Researcher: The target is the uncharacterized Bacillus anthracis protein pXO2-82/BXB0112/GBAA_pXO2_0112.

Target sequence: MSQNNFYMVEHVDQVKNEVHLSKYLFNKQVIVKVSEKEAAAYAEFMNGAVEHDSIPFVKYDEERGLICE

Starting minibinder: SNARRRVKLLRFELKNPKRADYMVREMIRNNPLKELIRDLEEDIASNQRDIEEERRKGDLETASLLEQFKARLEEILELAKAAQ

Folding the sequences together gives this model.
Amino acid sequence: MSQNNFYMVEHVDQVKNEVHLSKYLFNKQVIVKVSEKEAAAYAEFMNGAVEHDSIPFVKYDEERGLICE
Amino acid sequence: SNARRRVKLLRFELKNPKRADYMVREMIRNNPLKELIRDLEEDIASNQRDIEEERRKGDLETASLLEQFKARLEEILELAKAAQ
Repeated sequence: MSQNNFYMVEHVDQVKNEVHLSKYLFNKQVIVKVSEKEAAAYAEFMNGAVEHDSIPFVKYDEERGLICE
Repeated sequence: SNARRRVKLLRFELKNPKRADYMVREMIRNNPLKELIRDLEEDIASNQRDIEEERRKGDLETASLLEQFKARLEEILELAKAAQ
């Protein structure tokens, strides 16, 4: 049974409120619809990761199609 | 591009070996192993094609980094096979 897996935040589209993810190590991408508040938070998360030369990882529930907290 | 993504991931793994080990263990734990093994084999083949393309373009530095990433994927594949 597939469970939560690590994904990288590749891009946040704050117009469409979408978070673009790629699966750790693989060439698999998903797009997650989020709220406006969440999109702003993920954009800030990405900016912080870039500033610190790091990768913005999240956990993603493949069965539910949702980013996990 | 795929080559840029692989180099970025290689650098992460080299800087963060304990975290990378944890993430690989979670991946093996959280996925059906038959599917994971198939996906790893496919990505290794894709990585080899990227190596060949970078060599053809004369970008030997990128090709060398992609060879290191491929070796890492092969190591992970062996871990997944051992977990079966």

Modeller: All structures and binding outcomes here are computed predictions, not measurements.

Researcher: The first mutant is E26K, in the binder's second helix, where the glutamate rests against target F6. What happens?

Modeller: The predicted effect is neutral, so the starting design remains the running best. Lysine also rests on target F6, suggesting that this contact depends on the side chain's carbon stem more than its charge.

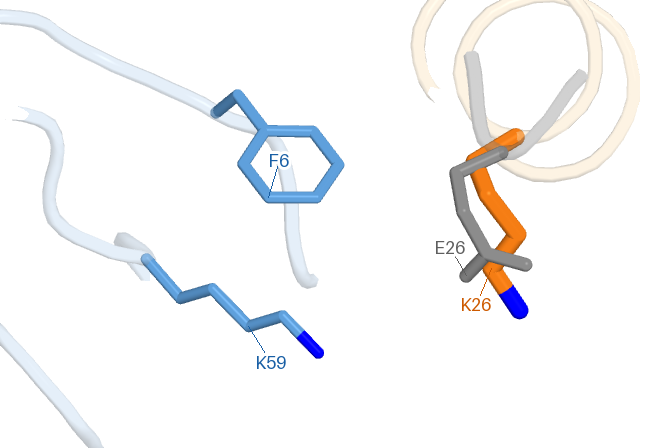
Binder change E26K beside target F6 and K59, with the old side chain gray, the new one orange and target residues blue. Here and below, any dashes link polar atoms that lie close in one sampled model; a bond that most other predictions lack is treated as absent in the text.

Researcher: Binder N30 lies against target Q3 and hydrogen-bonds to the backbones of target Q3 and N4. What about N30Q?

Modeller: This too is neutral in the prediction. Glutamine only grazes target S2, N4, N5 and K59, so the asparagine's bonds may be dispensable.

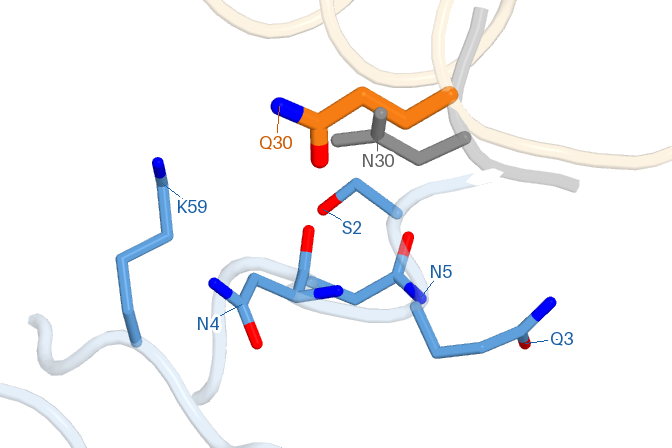
Binder change N30Q with target S2, Q3, N4, N5 and K59.

Researcher: And R29E, at a second-helix position with no lasting target contact?

Modeller: Reversing the charge has essentially no predicted effect. Glutamate brushes target M1, and binder E26 gains a salt bridge to target K59, without evident benefit.

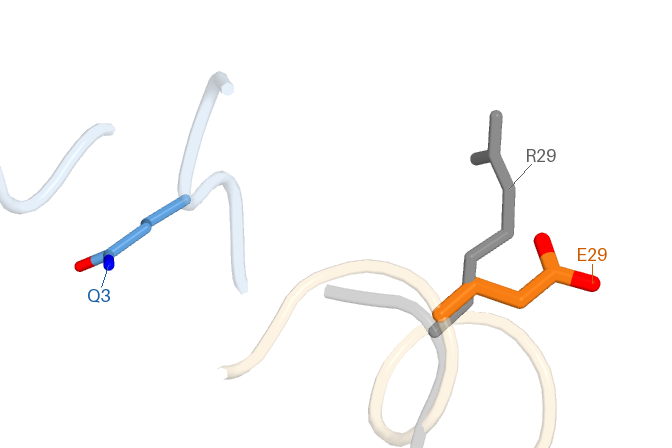
Binder change R29E with target Q3.

Researcher: In the binder's first helix, K15 forms a salt bridge with target D53. How does K15R fare?

Modeller: Its predicted effect is neutral. Arginine keeps the charge but hardly reaches target D53, which suggests the bridge contributes little.

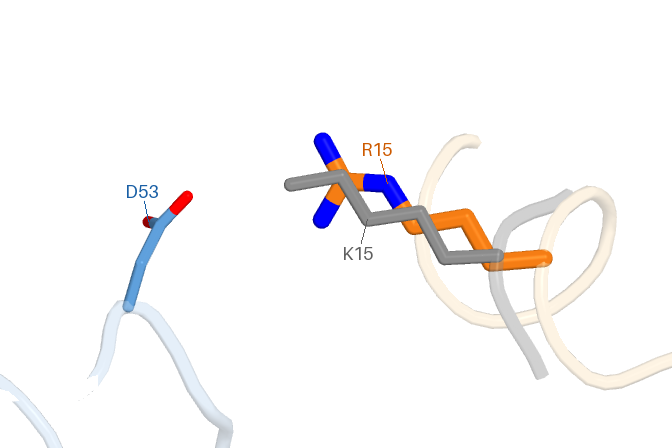
Binder change K15R with target D53.

Researcher: N30Y puts a ring in place of the asparagine bonded to target Q3 and N4. What follows?

Modeller: Predicted binding stays about level. Tyrosine skims target S2, Q3 and N4 without those bonds, so this edge of the interface appears tolerant.

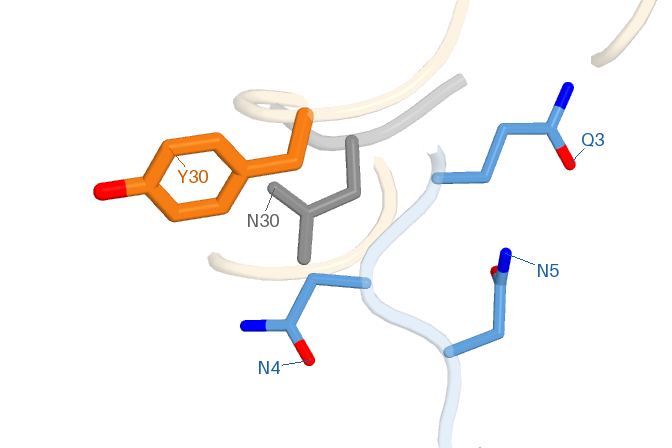
Binder change N30Y with target Q3, N4 and N5.

Researcher: What about V24I, where the second-helix valine lightly touches target Y24 and L25?

Modeller: The effect comes out neutral in the prediction. Isoleucine touches the same pair just as lightly, so the extra carbon apparently adds no useful packing.

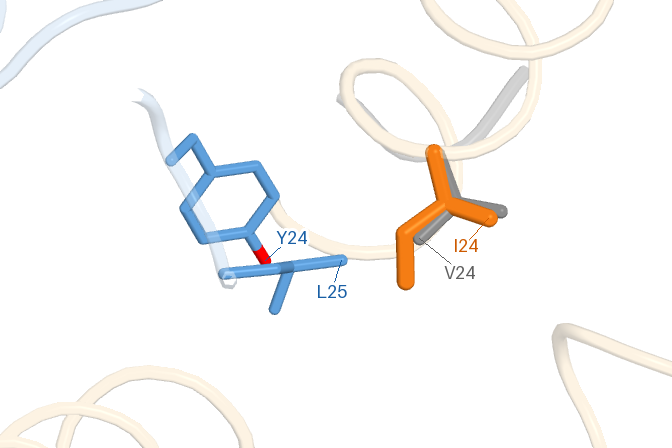
Binder change V24I with target Y24 and L25.

Researcher: Binder L73, in the fourth helix, just reaches target L25. What does L73T do?

Modeller: It makes no appreciable predicted difference. The smaller, polar threonine has no stable target contact, implying that the leucine's faint touch matters little.

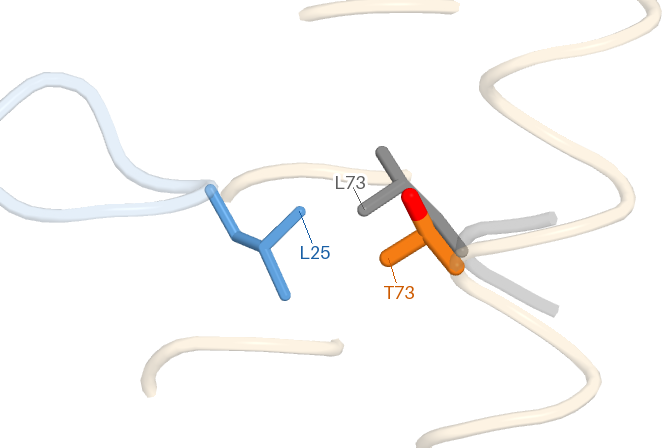
Binder change L73T with target L25.

Researcher: A20M lengthens a second-helix residue that grazes target Y24. How does that turn out?

Modeller: The predicted effect is negative. Methionine now presses on target Y24, but binder F12 loses its packing there and binder E13 its hydrogen bond. The longer side chain probably displaces better partners for that tyrosine.

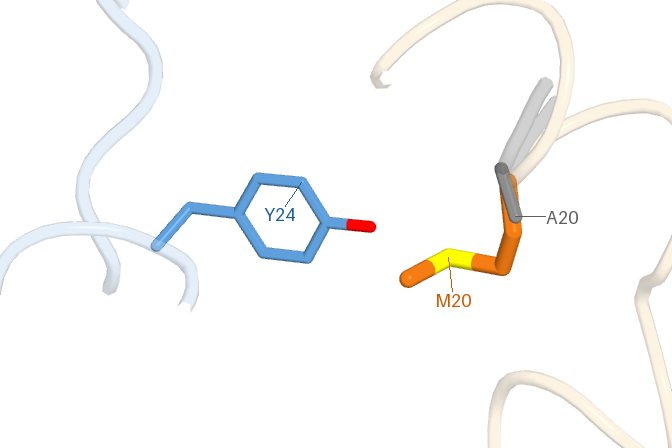
Binder change A20M with target Y24.

Researcher: The next mutant pairs F12L with P32F. Binder F12, in the first helix, sits against target Y24, I55 and F57, while P32, in a binder loop, meets target S2.

Modeller: Together they have a strongly negative predicted effect. No reliable bound arrangement emerges, so there are no contacts to interpret. Removing a ring from that hydrophobic patch is a plausible cause, but the loop change could also be responsible.

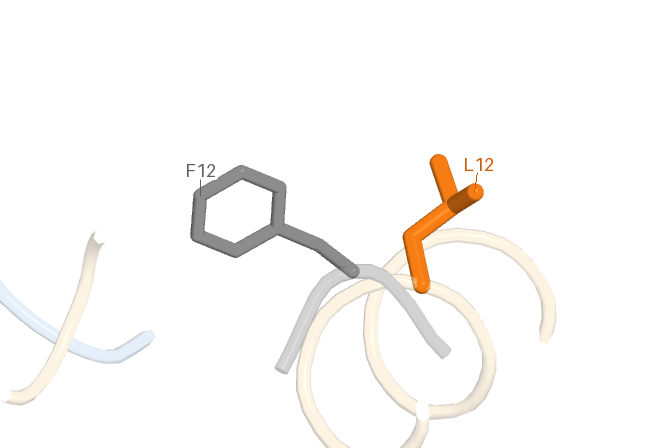
Binder change F12L, with the old binder laid onto the new pose.

Researcher: What about K15H with P32T, replacing the lysine bridged to target D53 and the proline against target S2?

Modeller: Here the predicted effect is positive, and both changes enter the running best. Neither new residue holds a steady target contact in this mutant. The contacts don't explain the gain, and neither change can be credited alone.

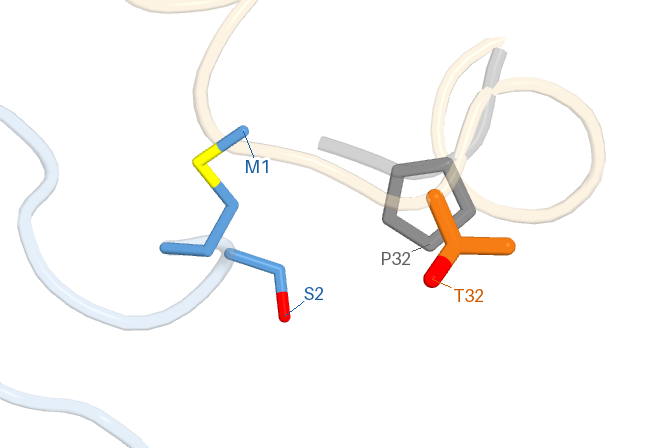
Binder change P32T with target M1 and S2.

Researcher: On that background, L73W replaces the leucine that brushes target L25. What is the result?

Modeller: A large negative effect is predicted, and the binder can no longer be placed with confidence. Since threonine is tolerated here, the likely trouble is tryptophan's bulk, which may disturb the helix bundle or the adjoining interface.

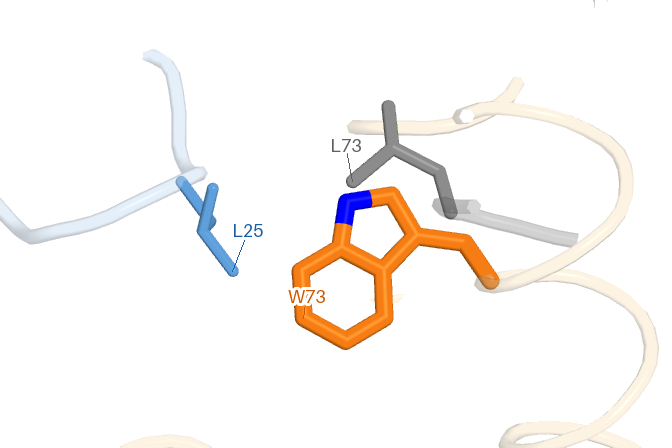
Binder change L73W with target L25.

Researcher: And L10Y, at a first-helix position with no consistent target contact?

Modeller: That change is negative in the prediction. Tyrosine doesn't engage the target either, while binder R5 and N30 lose hydrogen bonds to target N27 and N4, and binder D39 leaves target F26. Other contacts appear at target M1 and S2. A shift in helix packing is possible, but the cause is unclear.

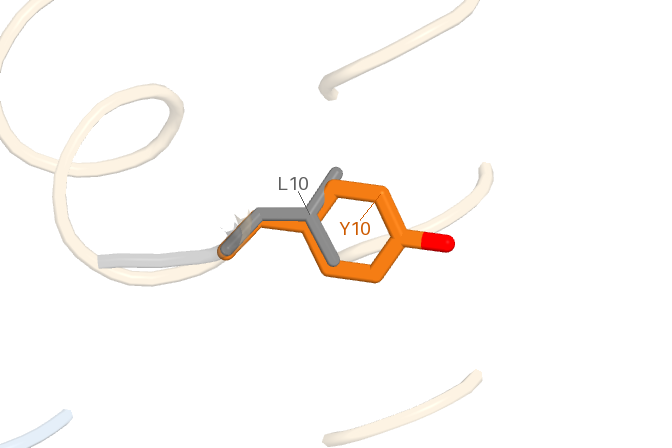
Binder change L10Y in close-up.

Researcher: Binder D43, in the third helix, leans on target F26. What does D43E do?

Modeller: Its predicted effect is positive, so it joins the running best. Glutamate keeps the contact with target F26, adds packing on target N27 and hydrogen-bonds to that residue's backbone. Binder R5 and S46 give up their bonds to target N27, while binder E26 gains a bridge to target K59. Engaging more of this target loop from position 43 may be what helps.

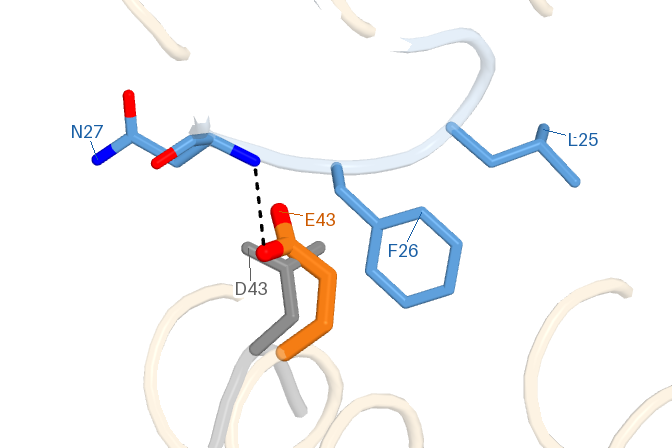
Binder change D43E with target L25, F26 and N27.

Researcher: L36V shortens another third-helix residue lying against target F26. Does it matter?

Modeller: The predicted effect is negligible, and leucine stays. Valine loses the contact, while binder I76 picks up target L25, which may compensate.

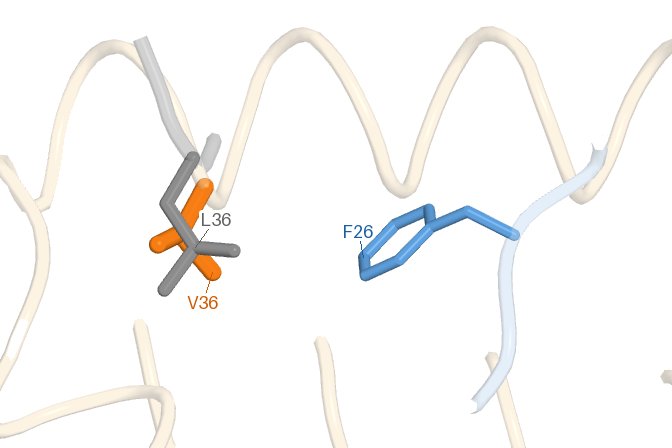
Binder change L36V with target F26.

Researcher: Now R5Y with E43F. Binder R5, in the first helix, touches target M8 and bonds to the backbone of target F26, while binder E43 holds target F26 and N27.

Modeller: The pair is predicted to be neutral and isn't kept. Tyrosine stays on target M8 and phenylalanine covers target L25, F26 and N27, but both backbone bonds disappear. Added packing may offset lost bonds, though the individual effects can't be separated.

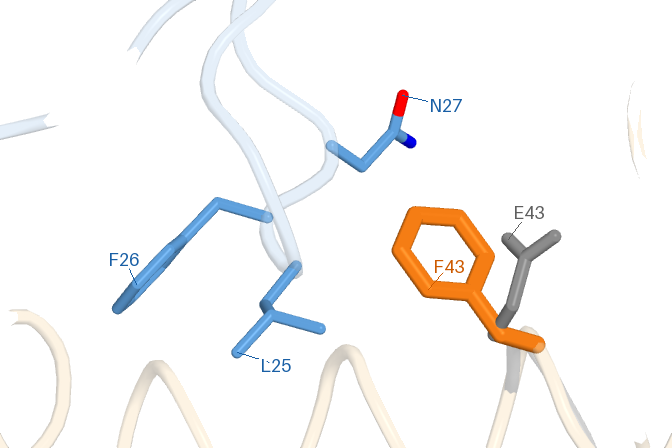
Binder change E43F with target L25, F26 and N27, the old binder laid onto the new pose.

Researcher: What about F12R with E43A? They replace the ring against target Y24, I55 and F57 and the glutamate against target F26 and N27.

Modeller: The predicted effect is sharply negative, with no dependable pose. Arginine would bring charge to a hydrophobic patch, and alanine would offer the target loop little. Both mutants lacking binder F12 fare badly, which hints at its importance, but each carries a second change.

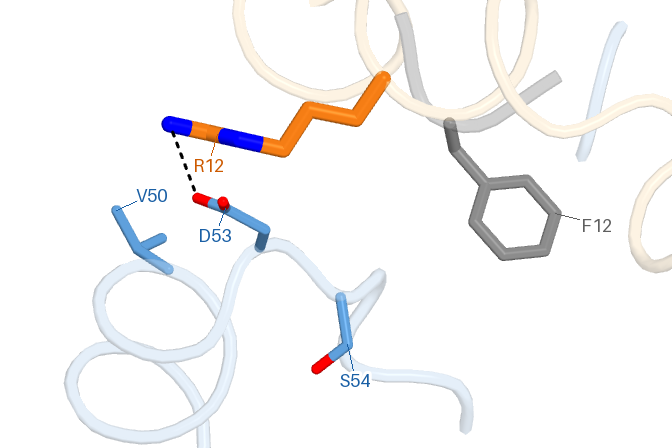
Binder change F12R with target V50, D53 and S54, the old binder laid onto the new pose.

Researcher: Binder L9, in the first helix, nestles against target M8 and Y24. How does L9F fare?

Modeller: A slightly positive effect is predicted, and the change is carried forward. Phenylalanine keeps both contacts and also reaches target K23, L25 and F57. Binder R5 trades its backbone bond to target F26 for a salt bridge with target E10. The broader ring probably fills this largely hydrophobic surface more fully.

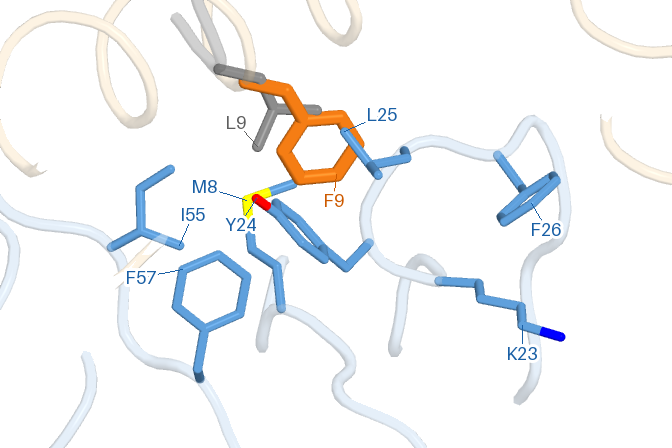
Binder change L9F with target M8, K23, Y24, L25 and F57 among the surrounding residues.

Researcher: And M23Y, where the second-helix methionine lies among target F6, Y24 and F57?

Modeller: The predicted effect is negative. Tyrosine meets the same rings, but the bridge from binder R5 to target E10 goes, as do the contacts of binder K8 with target I55 and binder N31 with target S2, although others form. Flexible methionine may fit this aromatic cluster better than a rigid ring does.

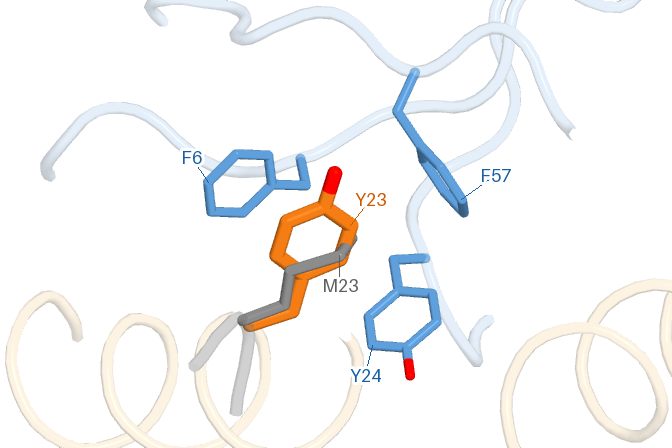
Binder change M23Y with target F6, Y24 and F57.

Researcher: E43D restores aspartate where glutamate contacts target F26 and N27 and bonds to the latter's backbone. What happens?

Modeller: The prediction shows a neutral effect, so glutamate stays. In this background aspartate touches target F26 and also makes the backbone bond to target N27. Engaging that residue may therefore count for more than side-chain length.

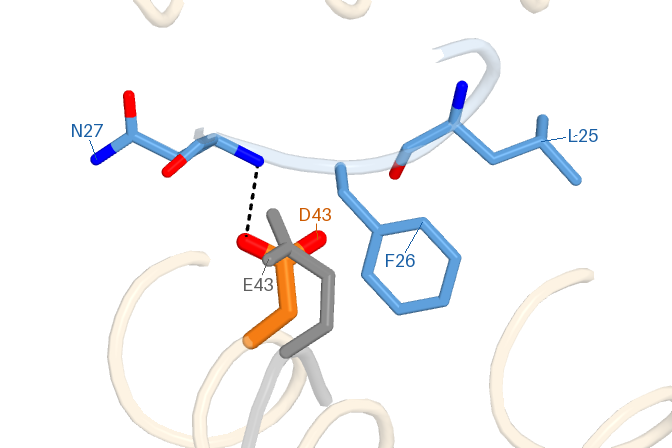
Binder change E43D with target L25, F26 and N27.

Researcher: Which design is best overall?

Modeller: The one carrying L9F, K15H, P32T and D43E. Its predicted binding is far better than the starting design's, and its interface is modelled with confidence.

Final sequence: SNARRRVKFLRFELHNPKRADYMVREMIRNNTLKELIRDLEEEIASNQRDIEEERRKGDLETASLLEQFKARLEEILELAKAAQ

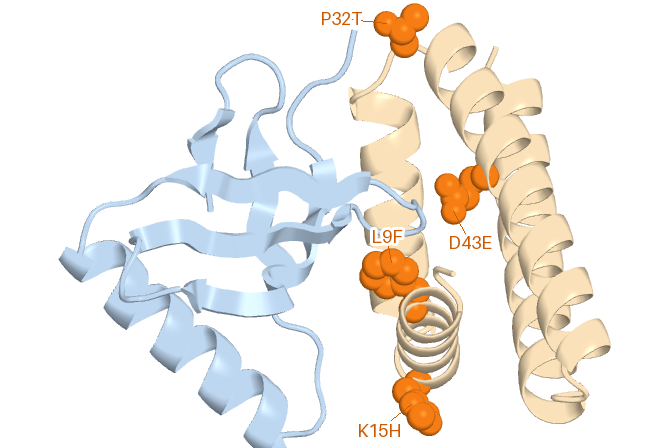
The final complex, with the target pale blue, the binder pale orange and side chains that differ from the start as orange spheres.

Researcher: So what does this target want from a binder?

Modeller: The predictions favor a well-fitted hydrophobic face over target F6, M8, Y24, L25, I55 and F57. On the binder, that means phenylalanine at 9 by a slight margin, probably phenylalanine at 12, and flexible methionine at 23. A small residue at binder position 20 seems to leave room for binder F12 and E13 to engage target Y24.

Target F26 is covered by binder M27, D39, L40 and E43. At position 43, the predictions favor a side chain that also engages target N27, as glutamate does and aspartate sometimes can. Binder H15 and T32 are favored as a pair, and in the final model the threonine hydrogen-bonds to the backbone of target M1. The single changes at binder positions 15, 26, 29 and 30 make little predicted difference.

The predictions argue against methionine at binder position 20, tyrosine at 10 or 23 and especially tryptophan at 73, and they suggest caution in replacing binder F12. Extra bulk appears to help only where it extends the packing without crowding its neighbours.